User: The site on cutB, the medium chain of glyceraldehyde dehydrogenase from Sulfolobus acidocaldarius, mixes nonpolar side chains with charged and polar ones, many on loops. How can a nanobody cover the greasy parts while satisfying the polar groups beside them?

Target: MYPPEFSYVRAESLQEALKFLEGNDNTRPLAGGQSLIPMLKLRVLSPDYILDINRLNELNYVKTSLNGVSIGALTRYHDILSNDIVKSKVPLMHHATRTIGDMQVRNMGTIGGAISNADPASDMPVVLTALNATIILSSASGSRSVKALDFFKGPFTTDTNKGELVTQIEVPVLDGYKTVYKKVVRRAGDYALASVALAIKLKGNEIEDIKLAYGGVHDKPFRAMEVEKNVIGKKLNDDLVKDIASKVSSQINPPSDHRGSSWYRREVVKVLTMKAFKEVA

Starting nanobody: QVQLVESGGGVVQPGRSLRLSCAASGFTFSDYYMGWYRQAPGKQRELVAYIYGSSGSTYYADSVKGRFTISRDNSKNTMYLQMNSLKPEDTAVYYCARGDYSLPDYFDYWGQGTQVTVSS

Predicted starting complex, target first:
């Protein structure tokens, strides 16, 4: 079966892009080079229009903001990796970006493209879920904010309405937290079989606050909120970490695919959890 | 060998119902999410619904939400699409597909499709 025909359109401004999306329902925005080629080959999600937004330099930035760090949706991964603001203020994101591999993703991928694609095994959605970042959705009629916990709805599914485009991500700065991102891959640079993002604030050995999220092991990034609440005020030790690992492993719903089985992913989650806490202890 | 076989298509009047079935073999069915897609004449193939894993999280395209229900019976290796209040716009070939959890927009196996025609 041959790919269907499509029309290529390039936007020169954000307003132009948003107006085009308002008027043309079956349109896929192109941000970087990566997300569109598999869809065209599959014919299942082939658009009538490909809207190229790569020229929208107004969406390519990293800035400090009142509430944290603001990142434009077209900011490339390699720019995030090398950015001093991200390194110093959002080390969890920096560490996760370092794990993104050599398969063109770092040089071609954008943060907006990654989260709009919403692959359950992708690194950036896990980081944003752990931080409960704010995602800005813009349309021709205005903009709205959605928290990462409410944005990812399921496999390849987001809270994006018709005519909306992700334009900005606002990430909180977590002063006093230790952070770690870990993943297990079949091959270096691949999407994760399983991943963990941990941000923890300790008062002595007591857990003052904790943010714990997982990728590759649920239909969307999994935030272990019940476990987080239950461990506040407890002393961090090996027995508590084993209990956390066991509880999280029982709460996930990992799939099977060509990368790994459901049962293997459950075991990997236990090991990843223990390794993540060891690194921050 | 992975096989997906759709059935249950037919010709019906507007407002009536049909139930599609997808019989799966050659893999551990309960470990995979599954989808229904459709392709109307002269149009591109589009997502209708997904159903995830054994616990059954679901997603529906806006055009069918509230009218269509996706389900699965893992003991029978079968996925279903209950299509109520059918409209002429629902006329299409309906495809069963197995989703690849790790790759966005990738479905590694497809059925041959079943025709649904809604006309007065």
């Amino acid at each position: 079966m041959y790919p269907p025909e499509f029309s290529y359109v390039r936007a020169e401004s954000l307003q132009e892009a948003l107006k085009f999306l308002e008027g043309n329902d079956n349109t896929r925005p192109l941000a970087g080079g990566q997300s569109l080629i598999p869809m065209l080959k599959l014919r299942v999600l082939s658009p009538d229009y490909i809207l190229d937004i790569n020229r929208l330099n107004e969406l390519n930035y990293v800035k400090t903001s009142l509430n944290g760090v603001s990142i434009g949706a077209l900011t490339r991964y390699h720019d995030i990796l090398s950015n001093d603001i991200v390194k110093s203020k959002v080390p969890l994101m920096h560490h996760a970006t370092r794990t993104i591999g050599d398969m063109q993703v770092r040089n071609m991928g954008t943060i907006g493209g990654a989260i709009s694609n919403a692959d359950p095994a992708s690194d950036m959605p896990v980081v944003l879920t752990a931080l409960n970042a704010t995602i800005i959705l813009s349309s021709a009629s205005g903009s709205r904010s959605v928290k990462a916990l409410d944005f990812f709805k399921g496999p390849f599914t987001t809270d994006t309405n018709k005519g909306e485009l992700v334009t900005q991500i606002e990430v909180p700065v977590l002063d006093g937290y230790k952070t770690v991102y870990k993943k297990v891959v079949r091959r270096a640079g691949d999407y994760a079989l399983a991943s963990v993002a941990l941000a923890i604030k300790l008062k002595g050995n007591e857990i003052e606050d904790i943010k714990l999220a997982y990728g590759g092991v649920h239909d969307k990034p999994f935030r272990a909120m019940e476990v987080e609440k239950n461990v506040i005020g407890k002393k961090l030790n090996d027995d508590l970490v084993k209990d956390i690992a066991s509880k999280v492993s029982s709460q996930i719903n990992p799939p099977s695919d060509h990368r790994g089985s459901s049962w293997y992913r459950r075991e990997v989650v236990k090991v990843l959890t223990m390794k993540a806490f060891k690194e921050v202890a | 060998q992975v096989q997906l076989v759709e059935s249950g298509g037919g010709v019906v009047q507007p407002g009536r119902s049909l139930r599609l079935s997808c019989a799966a073999s050659g893999f551990t069915f309960s470990d995979y999410y599954m989808g229904w897609y459709r392709q109307a004449p002269g149009k591109q193939r589009e997502l209708v619904a997904y159903i995830y894993g054994s616990s059954g999280s679901t997603y529906y395209a806006d055009s069918v939400k509230g009218r269509f229900t996706i389900s699965r019976d893992n003991s029978k290796n079968t996925m279903y699409l209950q299509m109520n209040s059918l409209k002429p716009e629902d006329t299409a070939v309906y495809y069963c597909a197995r989703g690849d959890y790790s790759l966005p927009d990738y479905f590694d196996y497809w059925g041959q499709g079943t025709q649904v025609t809604v006309s007065s």

Expert: The starting design gives no clue, since it has no reliable placement on the target. Every structure and binding outcome here is computed rather than measured. Numbering runs sequentially along each chain, without an antibody scheme.

User: If Y50->W/Y101->F is adopted in the binder, is it worth keeping?

Expert: Yes, predicted binding improves greatly, and this design becomes the current lead. The nanobody now has a defined position, with W50 in CDR2 against target P155, and F101 in CDR3 against target P120, P155 and F156. Aromatic rings suit this nonpolar patch, and losing a hydroxyl may make binder position 101 easier to bury, but neither swap can be credited alone.

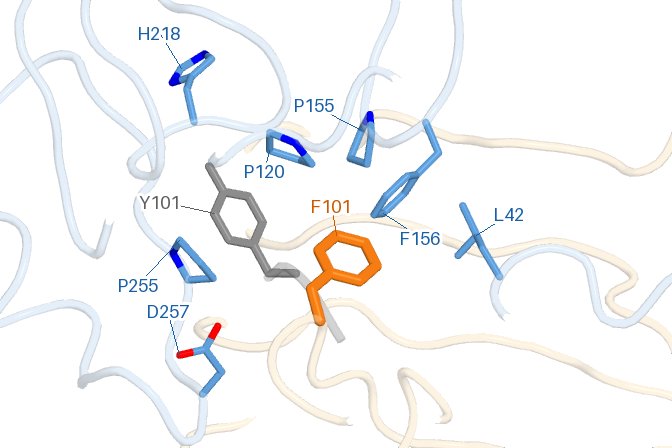
Y101->F near target P120, P155 and F156, with the old side chain gray, the new one orange and target residues blue. Each close-up shows one of several predicted models, with close polar atoms joined by dashes; the text goes by what most predictions agree on, which may be fewer bonds.

User: Is S55->Y/Y59->T/F101->L/P104->Q a stronger binder than the current lead, or a weaker one?

Expert: A weaker one, by prediction. In CDR2, Y55 and T59 replace glancing contacts with hydrogen bonds, including to target H218 and T157 respectively, while binder Q104 grazes target K41. However, binder L101 and W50 both miss target P155. Disturbing that ring packing may outweigh the gains, even though binder Y33 now reaches the proline.

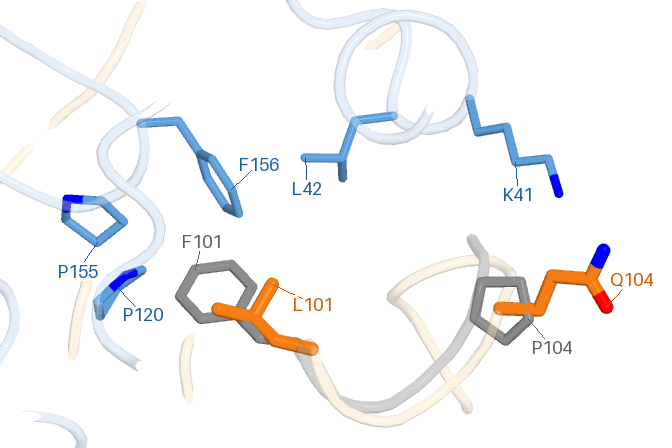
F101->L/P104->Q with target K41, P120, P155 and F156.

User: Does Y52->L/L103->Y impair binding?

Expert: Yes, severely in the prediction, and the nanobody has no dependable placement. In the current lead, binder Y52 lies against target D219 and P255 and hydrogen-bonds to the N253 backbone, while binder L103 touches target H258. A leucine side chain cannot supply that bond, and tyrosine may fit poorly at 103; either could be responsible.

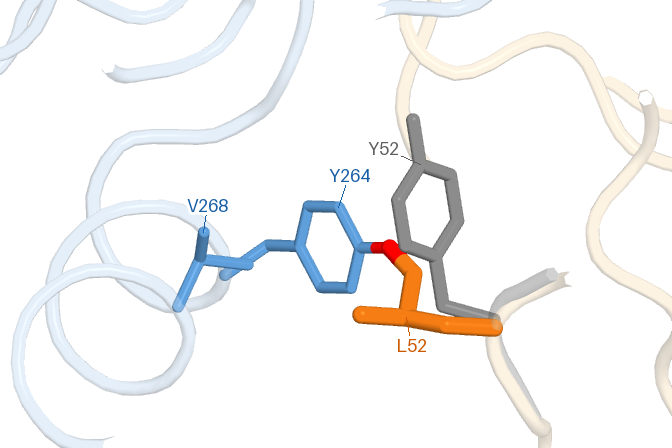
Y52->L, with the old binder laid onto the new pose, near target Y264 and V268.

User: Would G53->P/S55->G/F101->W be worth keeping?

Expert: Not especially; predicted binding barely changes, so the current lead stays. Binder P53 gains contact with target P255, while G55 gives up faint contacts with target D219 and N253. Binder W101 still covers target P155 and F156 but trades P120 for L40, suggesting that the patch tolerates a larger aromatic.

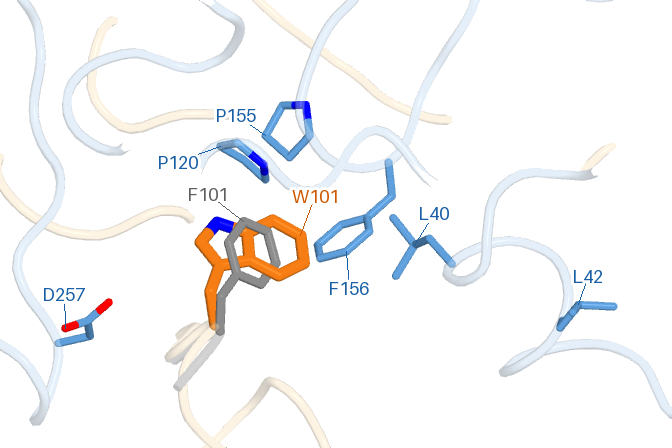
F101->W among target L40, P120, P155 and F156.

User: Which better describes S30->Y/G53->P/S55->G/Y106->W, stronger or weaker?

Expert: Stronger, as modelled, and all four swaps enter the current lead. Where binder Y106 meets only target F156, W106 also spans K41 and V44. Binder P53 again meets target P255, and P104 gains target L40, although F101 loses target P120. Binder Y30 and G55 make no lasting contact. The broad tryptophan ring is a plausible cause, since the CDR2 swaps also appear in the preceding neutral design, but it is not isolated.

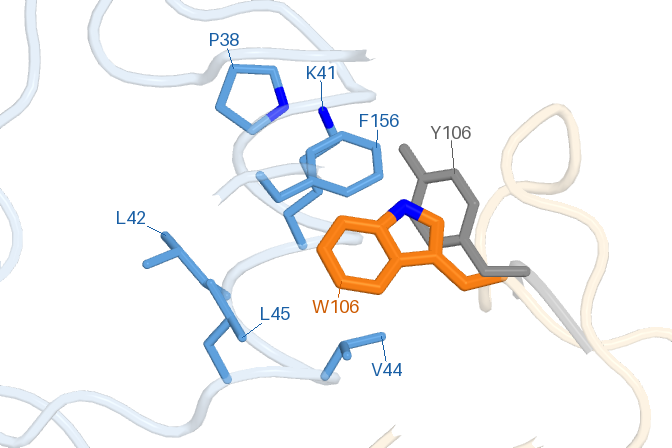
Y106->W beside target K41, V44 and F156.

User: Does D31->T/D100->R/D105->F harm binding?

Expert: Yes, predicted binding falls sharply, and no trustworthy arrangement remains. In the current lead, binder D31 hydrogen-bonds to target S256, D100 hydrogen-bonds to the side chain and backbone of target H258, and D105 only brushes target R43 and V44. Binder D100 sits near the like-charged target D257, so arginine might look attractive, but it is much longer and cannot accept hydrogen bonds as aspartate does. That may matter, though the other swaps could also contribute.

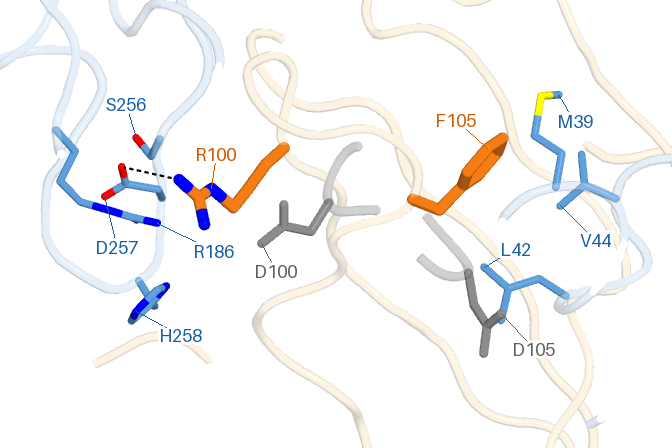
D100->R/D105->F with target V44, D257 and H258.

User: If Y30->S/L103->K is adopted, does it earn its place?

Expert: Not really; computed binding is about the same. Binder position 30 stays clear of the target, and K103 rests against target H258 as leucine does, perhaps through its hydrocarbon stem. Elsewhere, binder D100 loses a hydrogen bond to that histidine, and binder D62 gains one to the backbone of target N26. Neither swap is kept.

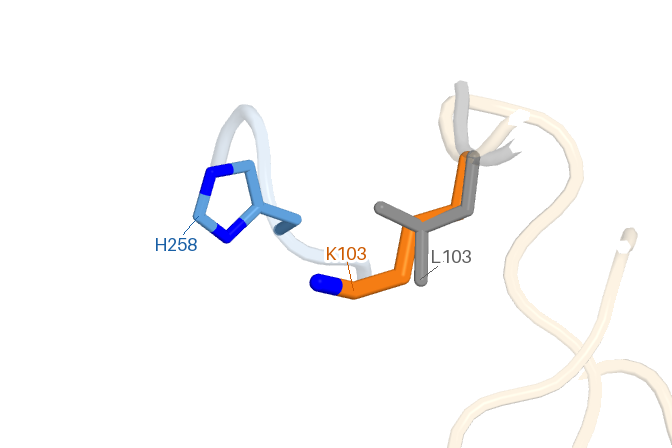
L103->K beside target H258.

User: Is Y30->S/S102->N stronger or weaker than the current lead?

Expert: Neither; it is predicted to bind equivalently and is not carried forward. Binder S102 hydrogen-bonds to target H258, whereas N102 bonds to target D257 and R259. One polar arrangement seems to substitute for another, while binder position 30 again has no stable partner.

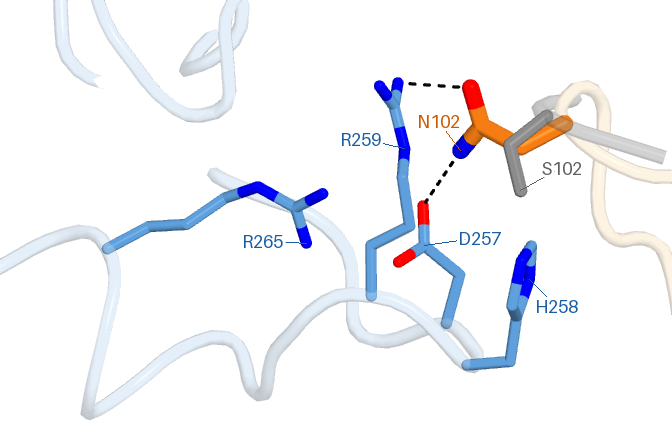
S102->N with target D257, H258 and R259.

User: Does D31->E/S54->R impair binding?

Expert: No, it improves predicted binding and becomes the current lead. Binder E31 preserves the hydrogen bonds to target S256. Binder S54 has no regular partner, but R54 reaches and hydrogen-bonds to target N253, despite the positive target R266 nearby. The backbones of binder P53 and S57 also gain bonds to target N253 and D219 respectively. A better-anchored CDR2 may explain the gain, though the swaps come together.

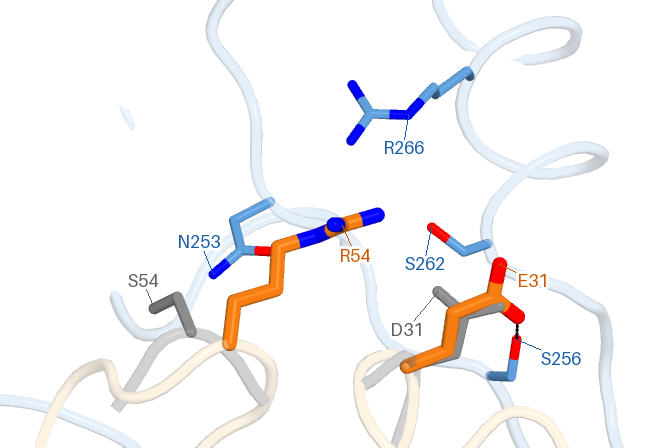
D31->E/S54->R with target N253, S256, S262 and R266.

User: Would E31->S/Y52->W/R54->D be worth adopting?

Expert: No, expected binding declines greatly. Binder S31 keeps its bonds to target S256 but loses S262. Binder D54 still bonds to target N253, without the like-charge pairing. Binder W52 spreads over more target residues, yet lacks tyrosine's hydrogen bonds to the backbones of target H218 and D219, and the backbone bonds from binder P53 and S57 vanish too. Extra packing apparently cannot make up for this polar network.

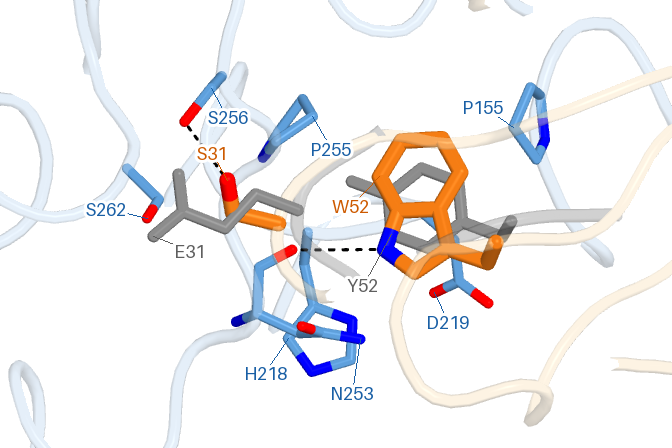
Y52->W/E31->S with target H218, D219, N253 and S256.

User: Does E31->D/Y33->F make a stronger binder or a weaker one?

Expert: Neither, according to the prediction, so the current lead stands. Binder D31 retains the bonds to target S256, and position 33 has no consistent contact with either ring. Binder R54 loses target N253 but also moves away from R266, while binder Y32 and W50 gain target D257 and F156 respectively. These shifts may cancel.

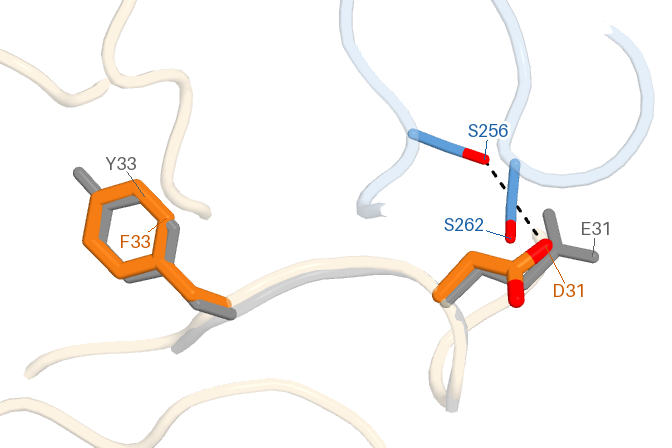
E31->D/Y33->F with target S256 and S262.

User: Does Y33->F alone weaken binding?

Expert: No, modelled binding is left intact, though with no gain to carry forward. Here binder F33 meets target P155 and P255, while binder S57 loses its hydrogen bonds to target D219. The hydroxyl at 33 seems dispensable, and since the new ring contacts are absent from the preceding design, they deserve little weight.

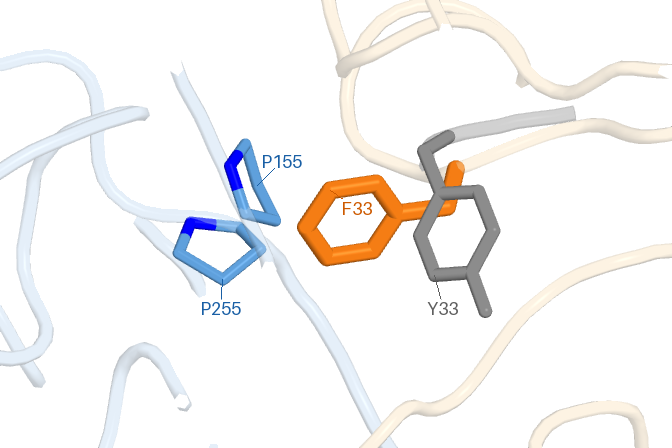
Y33->F beside target P155 and P255.

User: If Y30->S/E31->D/R54->K is adopted, is it worth keeping?

Expert: Not especially; predicted binding hardly moves. Binder D31 keeps the backbone bond to target S256 but not the other hydrogen bond. Binder K54 still lies against target N253, near R266, without arginine's hydrogen bond, and S30 remains uninvolved. Neither lost bond appears essential.

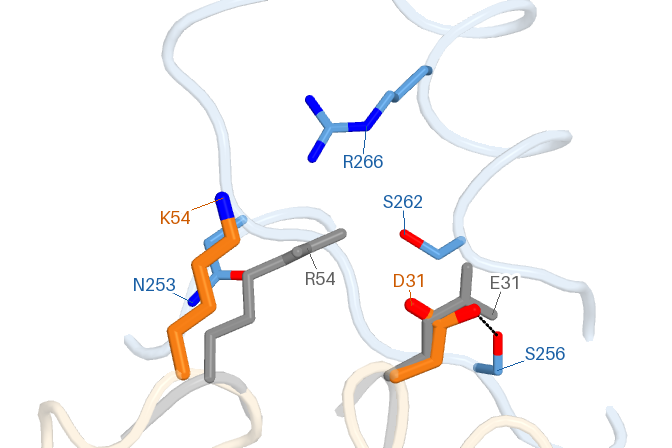
E31->D/R54->K with target N253, S256, S262 and R266.

User: Which describes Y30->S/E31->D/L103->F, stronger or weaker?

Expert: Slightly weaker in the prediction, leaving the current lead in place. Binder F103 touches target H258 as leucine does, D31 holds target S256, and R54 even gains hydrogen bonds to target P254 and S262. The contacts do not explain the dip. The swaps at 30 and 31 are tolerated in other designs, which tentatively points to the bulkier ring at 103.

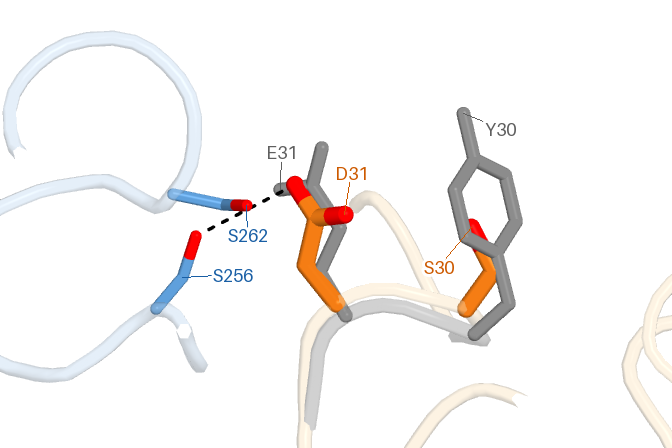
E31->D/Y30->S with target S256 and S262.

User: Which design is best overall?

Expert: The one carrying S30->Y/D31->E/Y50->W/G53->P/S54->R/S55->G/Y101->F/Y106->W. It is predicted to bind far better than the start, with moderate confidence in its interface.

Its sequence: QVQLVESGGGVVQPGRSLRLSCAASGFTFYEYYMGWYRQAPGKQRELVAWIYPRGGSTYYADSVKGRFTISRDNSKNTMYLQMNSLKPEDTAVYYCARGDFSLPDWFDYWGQGTQVTVSS

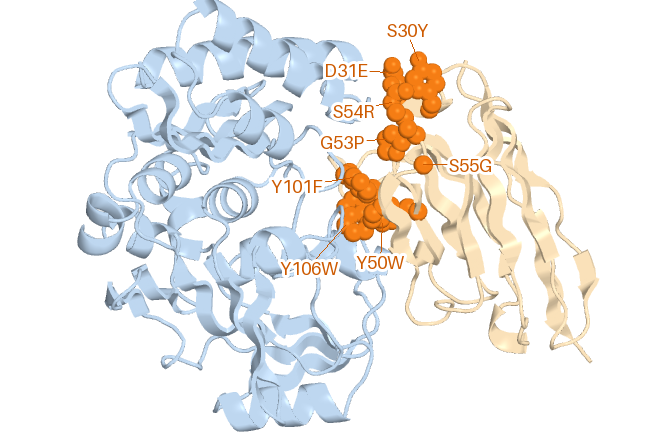
The whole final complex, with the target pale blue, the binder pale orange and side chains that differ from the start as orange spheres.

User: What does this target want from a binder?

Expert: The predictions favor aromatic rings over its nonpolar surface: binder W50 and F101 at target P155, and binder F101 and W106 at target F156, with W106 extending to target K41, V44 and L45. Binder framework residues Y37 and L47 also hold target V44.

On the polar loops, they favor well-placed hydrogen bonds. That means binder Y52 at the backbones of target H218, D219 and N253, an acidic residue at binder 31 facing target S256, and binder D100 with a small polar residue at 102 near target H258. Binder P53 meets target P255, and arginine or lysine at 54 reaches target N253. Binder 103 accepts leucine or lysine, while 30 and 33 tolerate the alternatives tried.

The predictions argue against combinations that replace binder Y52, put leucine at 101, or remove the acids at 31, 100 and 105 together, and they suggest caution with aromatics at 103. These warnings all come from grouped swaps, so each residue's share remains an inference.